# Designing a minibinder for a halobacterial output domain

The target is a halobacterial output domain-containing protein from Halogeometricum.

Target sequence: MSNDTTTADSNAVPTNEPPRERLLHEIVSRVAEANDCGVFDLRPVSEVVDPEALEALLIASNTTMTVTFAYEGGLVRVSEAGVEFEFELD

Starting binder: SSNNEEEVPIYARNPNGKVIEIKVKASQLTERIVELIKRLLKFFFKDDPEAYEEVVKILEELLKKAKAKQ

Backbone model:
């Protein structure tokens, strides 16, 4: 009785990470690859865009919307097709 | 003459030269979608609230036009 605190609901996923982390991770991974650097060499994407609003907008639009924003010397494009990154001219 | 879906590009550049573009079909503009776009733009223009208000006026006009077509 003294150590039987295991419950059937212990296989839930961690809840301290927001669901948008997959989108943000995809963004930083694509940009880091294009810059030939590690993700820790990039500025946090949350410094250039509101990640909660971005994810909520894509969900609310059923991903038929496209959002493009400047990040790390280029443009990140998020749409139903996924995450793309292109360097800006200049 | 077409069954085309109009896309409305919302394009903005802040004083730091950074850009954001949101392409959305006019039929998708609802009060909720506009509210979320405003959140993105408010963050994007956090250093230039005058530019934010100008873009919001354009966005609100687009929402009114979209609802008028119903």

Every structure and binding effect described here is computed, not measured.

## Round 1: K25L, L36N and F43V

Problem: Briefly, what do K25L, L36N and F43V in the binder do to binding?

Solution: Little is predicted to change, so the starting design remains the reference, our best so far. On the binder's first helix, Val43 keeps phenylalanine's contacts with target Val48, Val49 and Asp50 but loses Glu47. Asn36 stays against target Leu57, trading Ala56 for Ala53. Leu25, on the second strand, only grazes target Thr64.

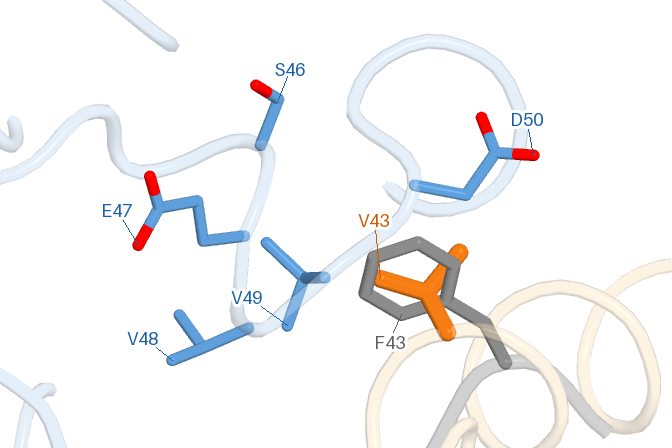
F43V beside target residues Ser46 to Asp50, with the old side chain gray, the new one orange and the target blue. Throughout, dashed lines are the polar contacts of just the one model drawn; the text follows the consensus of the predictions, so the two can differ.

## Round 2: V19A, V24L and L36E

Problem: With V19A, V24L and L36E, is binding tightened or loosened?

Solution: Loosened, the prediction says, and the reference stands. The binder's Ala19 keeps the backbone hydrogen bond to target Ala70, Leu24 still meets target Met65, and Glu36 still meets target Ala56 and Leu57. These unchanged contacts do not explain the loss.

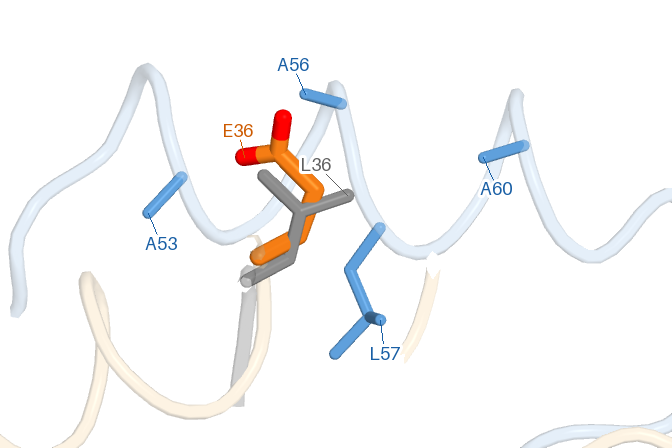
L36E near target Ala53, Ala56, Leu57 and Ala60.

## Round 3: S2P, I33V and K69A

Problem: Good or bad for binding: S2P, I33V and K69A?

Solution: Good, as modelled, and this becomes the reference. Binder positions 2 and 69 have no lasting target contact before or after. In the first helix, Val33 keeps isoleucine's hydrophobic contact with target Leu57 but leaves Ser61. Nothing here clearly accounts for the gain.

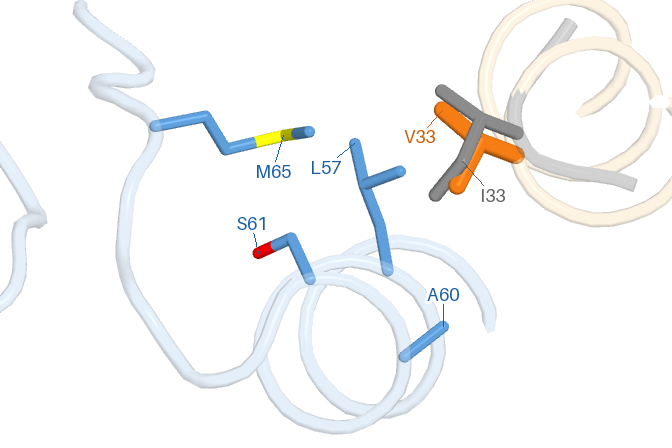
I33V near target Leu57, Ala60, Ser61 and Met65.

## Round 4: R13V and L36K

Problem: In short, how do R13V and L36K affect binding?

Solution: No real effect is predicted, so neither is kept. Binder position 13, on the first strand, stays clear of the target. Lys36 lies against target Ala56 and Leu57 as leucine does, perhaps because lysine's hydrocarbon stem can cover them while its charge reaches water.

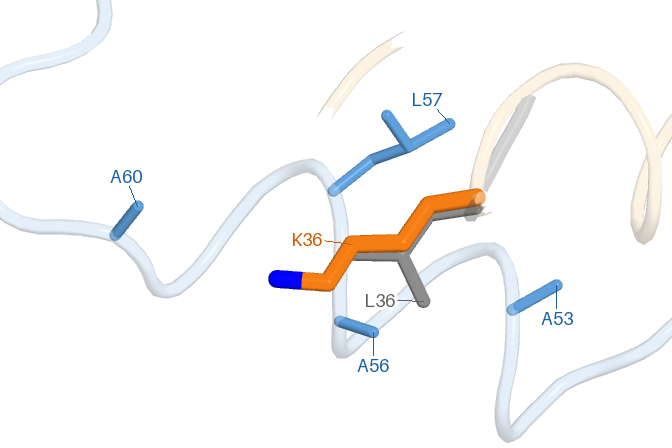
L36K near target Ala53, Ala56, Leu57 and Ala60.

## Round 5: I20V, I37V and F43Y

Problem: Do I20V, I37V and F43Y tighten or loosen binding?

Solution: They loosen it sharply in the model and are dropped. The binder's Val20 sits closer against target Phe69, and Val37 still touches target Leu57. Tyr43 loses target Glu47 but hydrogen-bonds to the backbone of Ser46. The contacts reveal no culprit, but a new hydrogen bond evidently guarantees nothing.

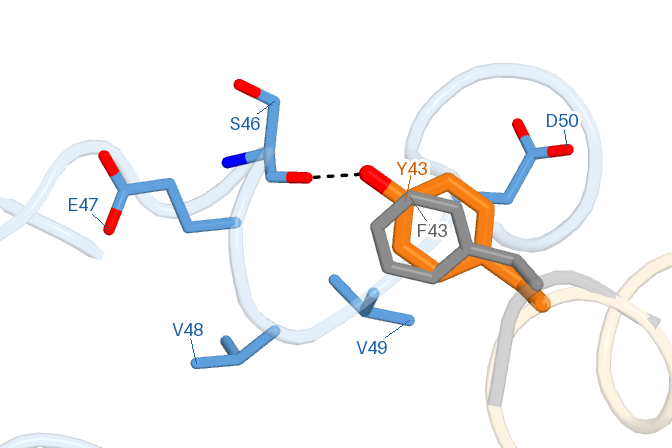
F43Y beside target residues Ser46 to Asp50.

## Round 6: V19L and F43H

Problem: Are V19L and F43H good or bad for binding?

Solution: Neither, by prediction, and the reference holds. The binder's Leu19 keeps its backbone bond to target Ala70 and also reaches Leu75. His43 gives up target Glu47 and Val48 and bonds to the Ser46 backbone. Tyrosine makes that bond too, so it seems an unlikely cause of the previous round's drop.

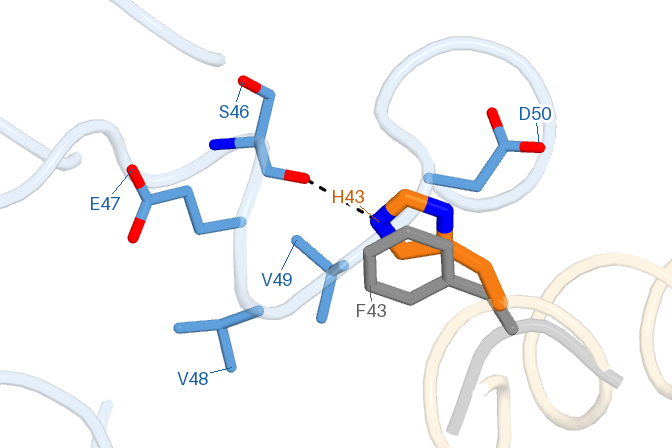
F43H beside target residues Ser46 to Asp50.

## Round 7: I22V and K46R

Problem: Briefly, what do I22V and K46R mean for binding?

Solution: They are predicted to improve it, and both enter the reference. On the binder's second strand, Ile22 rests on target Val67, while the smaller Val22 also nestles against Leu57 and Met65. In the loop after the first helix, Lys46 only brushes target Glu47, whereas Arg46 hydrogen-bonds to its backbone. A snugger fit or arginine's longer reach could be responsible.

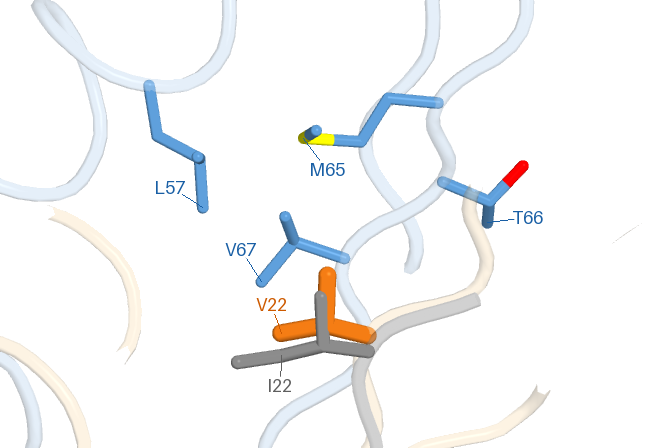
I22V near target Leu57, Met65, Thr66 and Val67.

## Round 8: E21D and V33S

Problem: With E21D and V33S, does binding tighten or loosen?

Solution: It loosens, by the look of the model, so both are discarded. The binder's Asp21 retains the backbone bond to target Thr68, and Ser33, like valine here, only skims target Leu57. Binder Gln28 loses target Ser61. Aspartate generally suits strands less well than glutamate, and serine is a polar neighbor for leucine, so either might contribute.

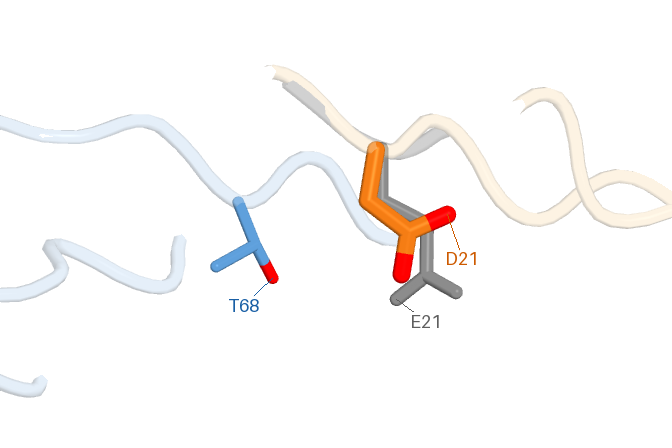
E21D beside target Thr68.

## Round 9: E21L and I37M

Problem: Good or bad for binding: E21L and I37M?

Solution: Very bad, as computed, and the reference stays. The binder's Leu21 still bonds to the backbone of target Thr68, and Met37 still touches target Leu57. Binder Ile20 even gains target Val67 and Phe69, though Gln28 loses Ser61. The contacts leave so large a drop unexplained.

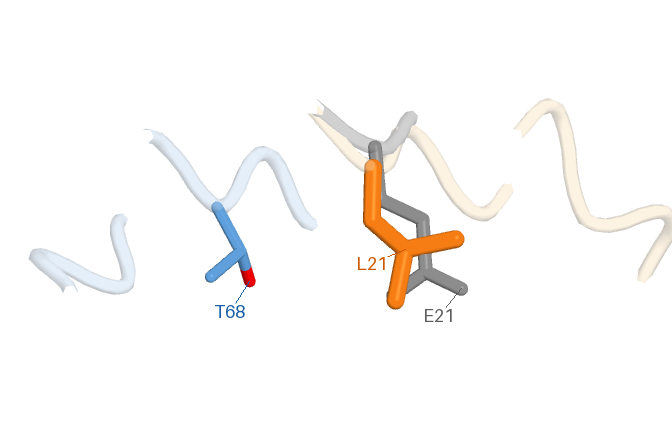
E21L beside target Thr68.

## Round 10: E7D, F43Y and R46L

Problem: What do E7D, F43Y and R46L do to binding?

Solution: They impair it severely in the prediction, and none is kept. The binder's Asp7 loses a faint contact with target Thr64. Tyr43 again bonds to the target's Ser46 backbone, leaving Glu47 and Val48. Leu46 has no side-chain donor to replace arginine's bond to target Glu47. Losing hold of this acidic stretch may matter, though no replacement is isolated.

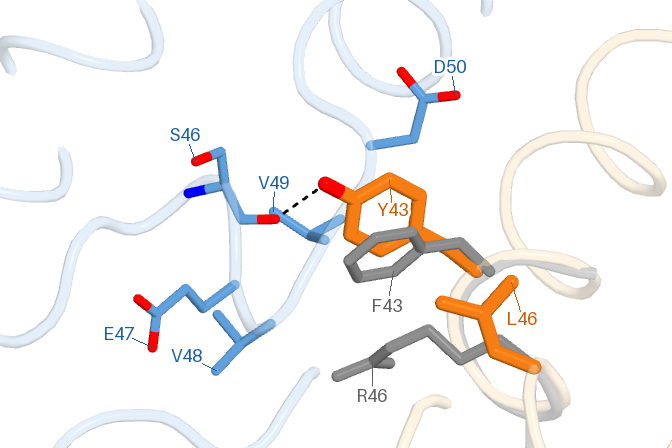
F43Y and R46L beside target residues Ser46 to Asp50.

## Round 11: K25I, V33G and L40V

Problem: With K25I, V33G and L40V, is binding tighter or looser?

Solution: Much looser, the model suggests, so the reference is unchanged. The binder's Ile25 touches target Thr64 as lysine does, and Gly33 hardly meets target Leu57. Val40 keeps target Ala53 but swaps Leu54 for Leu57, and neighboring binder Arg39 loses its salt bridges to target Asp50 and Glu52. Glycine and valine both favor helices less than leucine does, and these smaller residues may unseat the binder's helix.

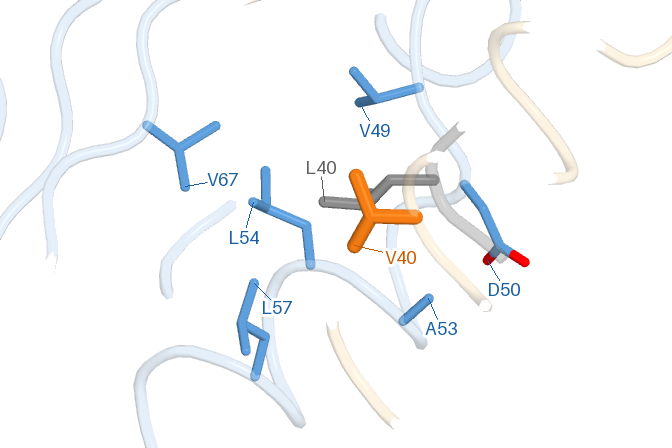
L40V near target Ala53, Leu54 and Leu57.

## Round 12: V24F and F43L

Problem: Are V24F and F43L good or bad for binding?

Solution: Bad, by prediction, and both are dropped. The binder's Phe24 meets target Met65, as valine does. Leu43 holds only Val49 of the target's Glu47 to Asp50 stretch, and binder Arg46 loses its bond to Glu47. That thinner coverage could be costly, as could the bulk at position 24.

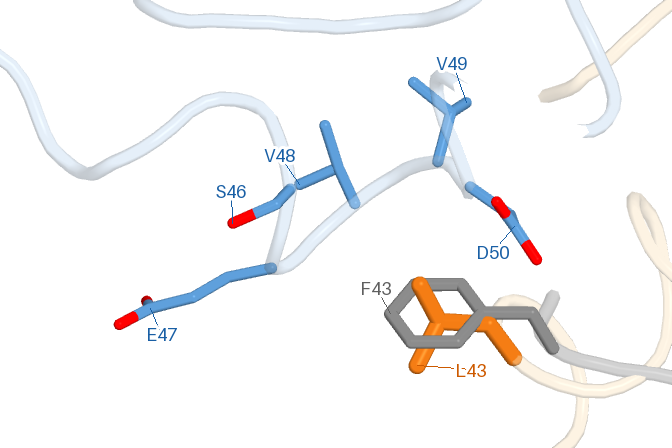
F43L beside target residues Ser46 to Asp50.

## Round 13: I20L and L36N

Problem: Briefly, how does binding respond to I20L and L36N?

Solution: It improves in the model, giving a new reference. The binder's Leu20 lightly touches target Val67 as well as isoleucine's partners, Thr68 and Phe69. Asn36 keeps target Ala56 and Leu57. Binder Leu40 gains target Leu57, while Val22 loses Met65. L36N also appears in the neutral first round, with other companions, so the credit cannot be assigned.

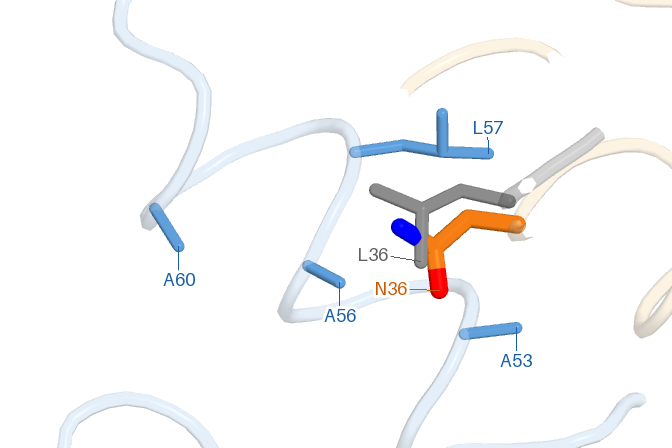
L36N near target Ala53, Ala56, Leu57 and Ala60.

## Round 14: V24M, V34A and F43V

Problem: Do V24M, V34A and F43V tighten or loosen binding?

Solution: Seemingly neither, as modelled, so the reference stays. The binder's Met24 keeps target Met65, and position 34 remains off the interface. Val43 retains target Val48 and Val49, exchanging Glu47 for Asp50. A small hydrophobic side chain can apparently cover these valines adequately.

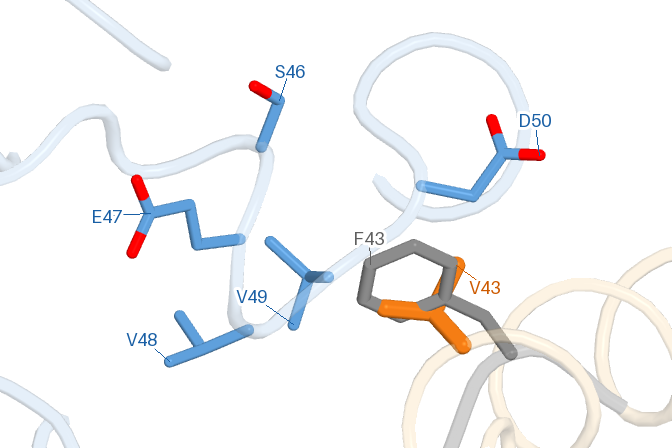
F43V beside target residues Ser46 to Asp50.

## Round 15: E21D and K25A

Problem: Good or bad for binding: E21D and K25A?

Solution: Bad, the computation says, and neither is carried forward. The binder's Asp21 keeps its backbone bond to target Thr68, and Ala25, like lysine, only grazes target Thr64. The contacts offer no reason, but every design that replaces Glu21 has fared worse, hinting that its side chain matters.

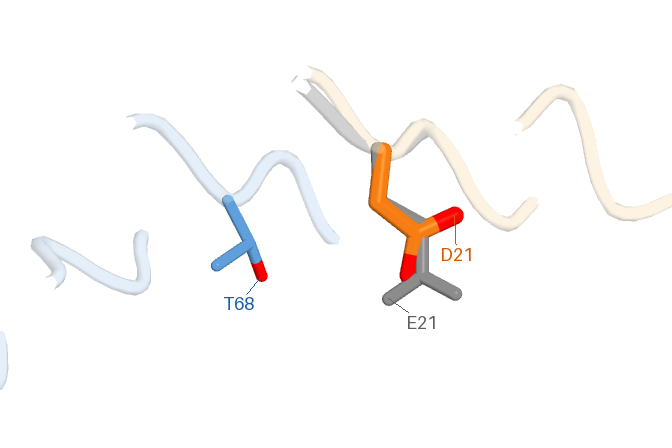
E21D beside target Thr68.

## Round 16: R13I and F43V

Problem: In short, what do R13I and F43V do to binding?

Solution: Next to nothing is predicted, and the reference holds. Binder position 13 stays away from the target, while Val43 again keeps target Val48 and Val49 and trades Glu47 for Asp50. A new salt bridge from binder Lys18 to target Glu88 brings no net gain.

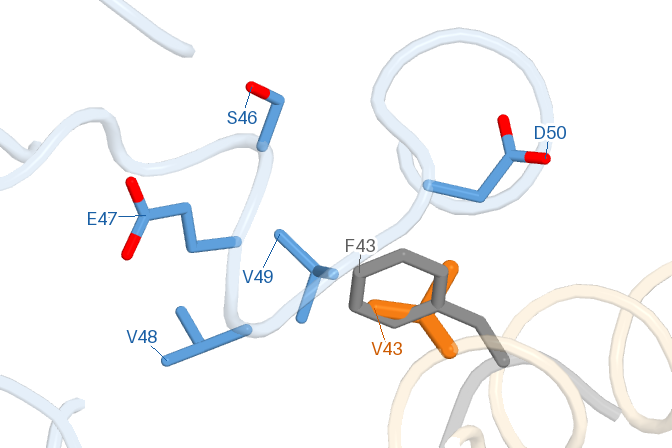
F43V beside target residues Ser46 to Asp50.

## Round 17: E7T and K18Y

Problem: With E7T and K18Y, is binding tightened or loosened?

Solution: Loosened, going by the model, so both are set aside. The binder's Thr7 loses glutamate's slight contact with target Thr64, and Tyr18 rests on target Ala70 as lysine does. Removing a positive charge near this acidic target might hurt, but the contacts do not settle it.

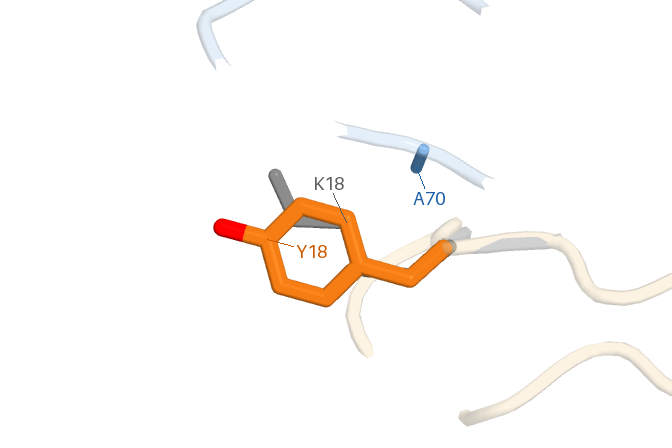
K18Y beside target Ala70.

## Round 18: L40Y, F43V and R46L

Problem: Are L40Y, F43V and R46L good or bad for binding?

Solution: Very bad, by prediction, and the reference stands. The binder shifts on the target. Its Tyr40 leaves target Ala53 and Leu54 for Ala56 and Ala60, keeping Leu57. Val43 loses the target's Glu47 to Val49 stretch, Leu46 loses touch with the target, and binder Val19's backbone bond to target Ala70 breaks. Since F43V is tolerated elsewhere, an oversized Tyr40 or the loss of Arg46 is the likelier cause.

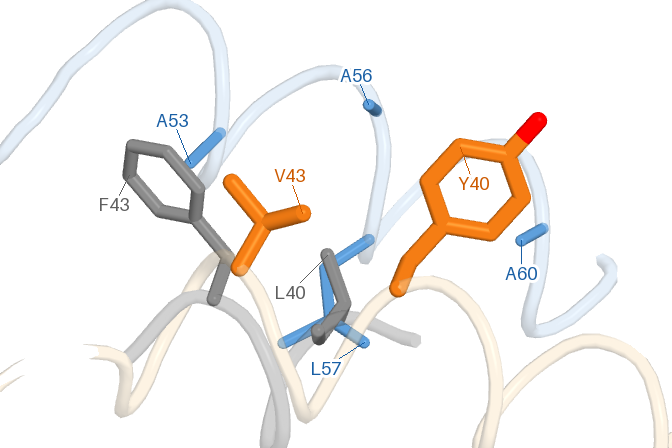
L40Y and F43V near target Ala53, Ala56, Leu57 and Ala60, with the old binder laid onto the new pose.

## The best design

The round 13 design is the best overall, combining S2P, I20L, I22V, I33V, L36N, K46R and K69A. It is predicted to bind far better than the start, with a confidently modelled interface.

Final binder: SPNNEEEVPIYARNPNGKVLEVKVKASQLTERVVENIKRLLKFFFRDDPEAYEEVVKILEELLKKAKAAQ

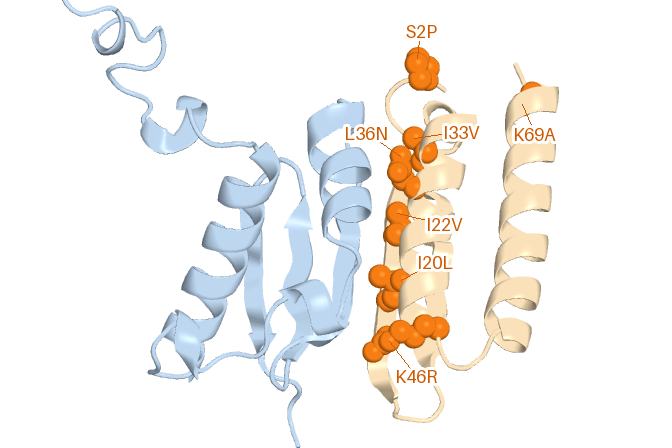
The whole final complex, with the target pale blue, the binder pale orange and side chains that differ from the start as orange spheres.

## What this target wants

The predictions favor a binder that pairs a strand with the target's strand and lays a helix alongside. The backbones of binder Val19, Glu21 and Lys23 bond to target Ala70, Thr68 and Thr66. Compact hydrophobic residues, Val22 and Val24, cover target Val67 and Met65, while binder Gln28 bonds to the target's Thr64 backbone.

On the binder's helix, the favored residues are Val33 near target Met65, Ile37 against Leu57, and Leu40 over Ala53, Leu54 and Leu57. Arg39 supplies positive charge for target Asp50 and Glu52, and Arg46 is favored near Glu47. Position 36 accepts leucine, lysine or asparagine. Position 43 keeps phenylalanine over target Val48 and Val49, with valine and histidine tolerated.

Because replacements come in groups, the warnings are inferences. The predictions disfavor designs that replace the binder's Glu21, Ile37 or Leu40, or that put serine or glycine at 33, leucine or phenylalanine at 24, tyrosine or leucine at 43, or leucine at 46.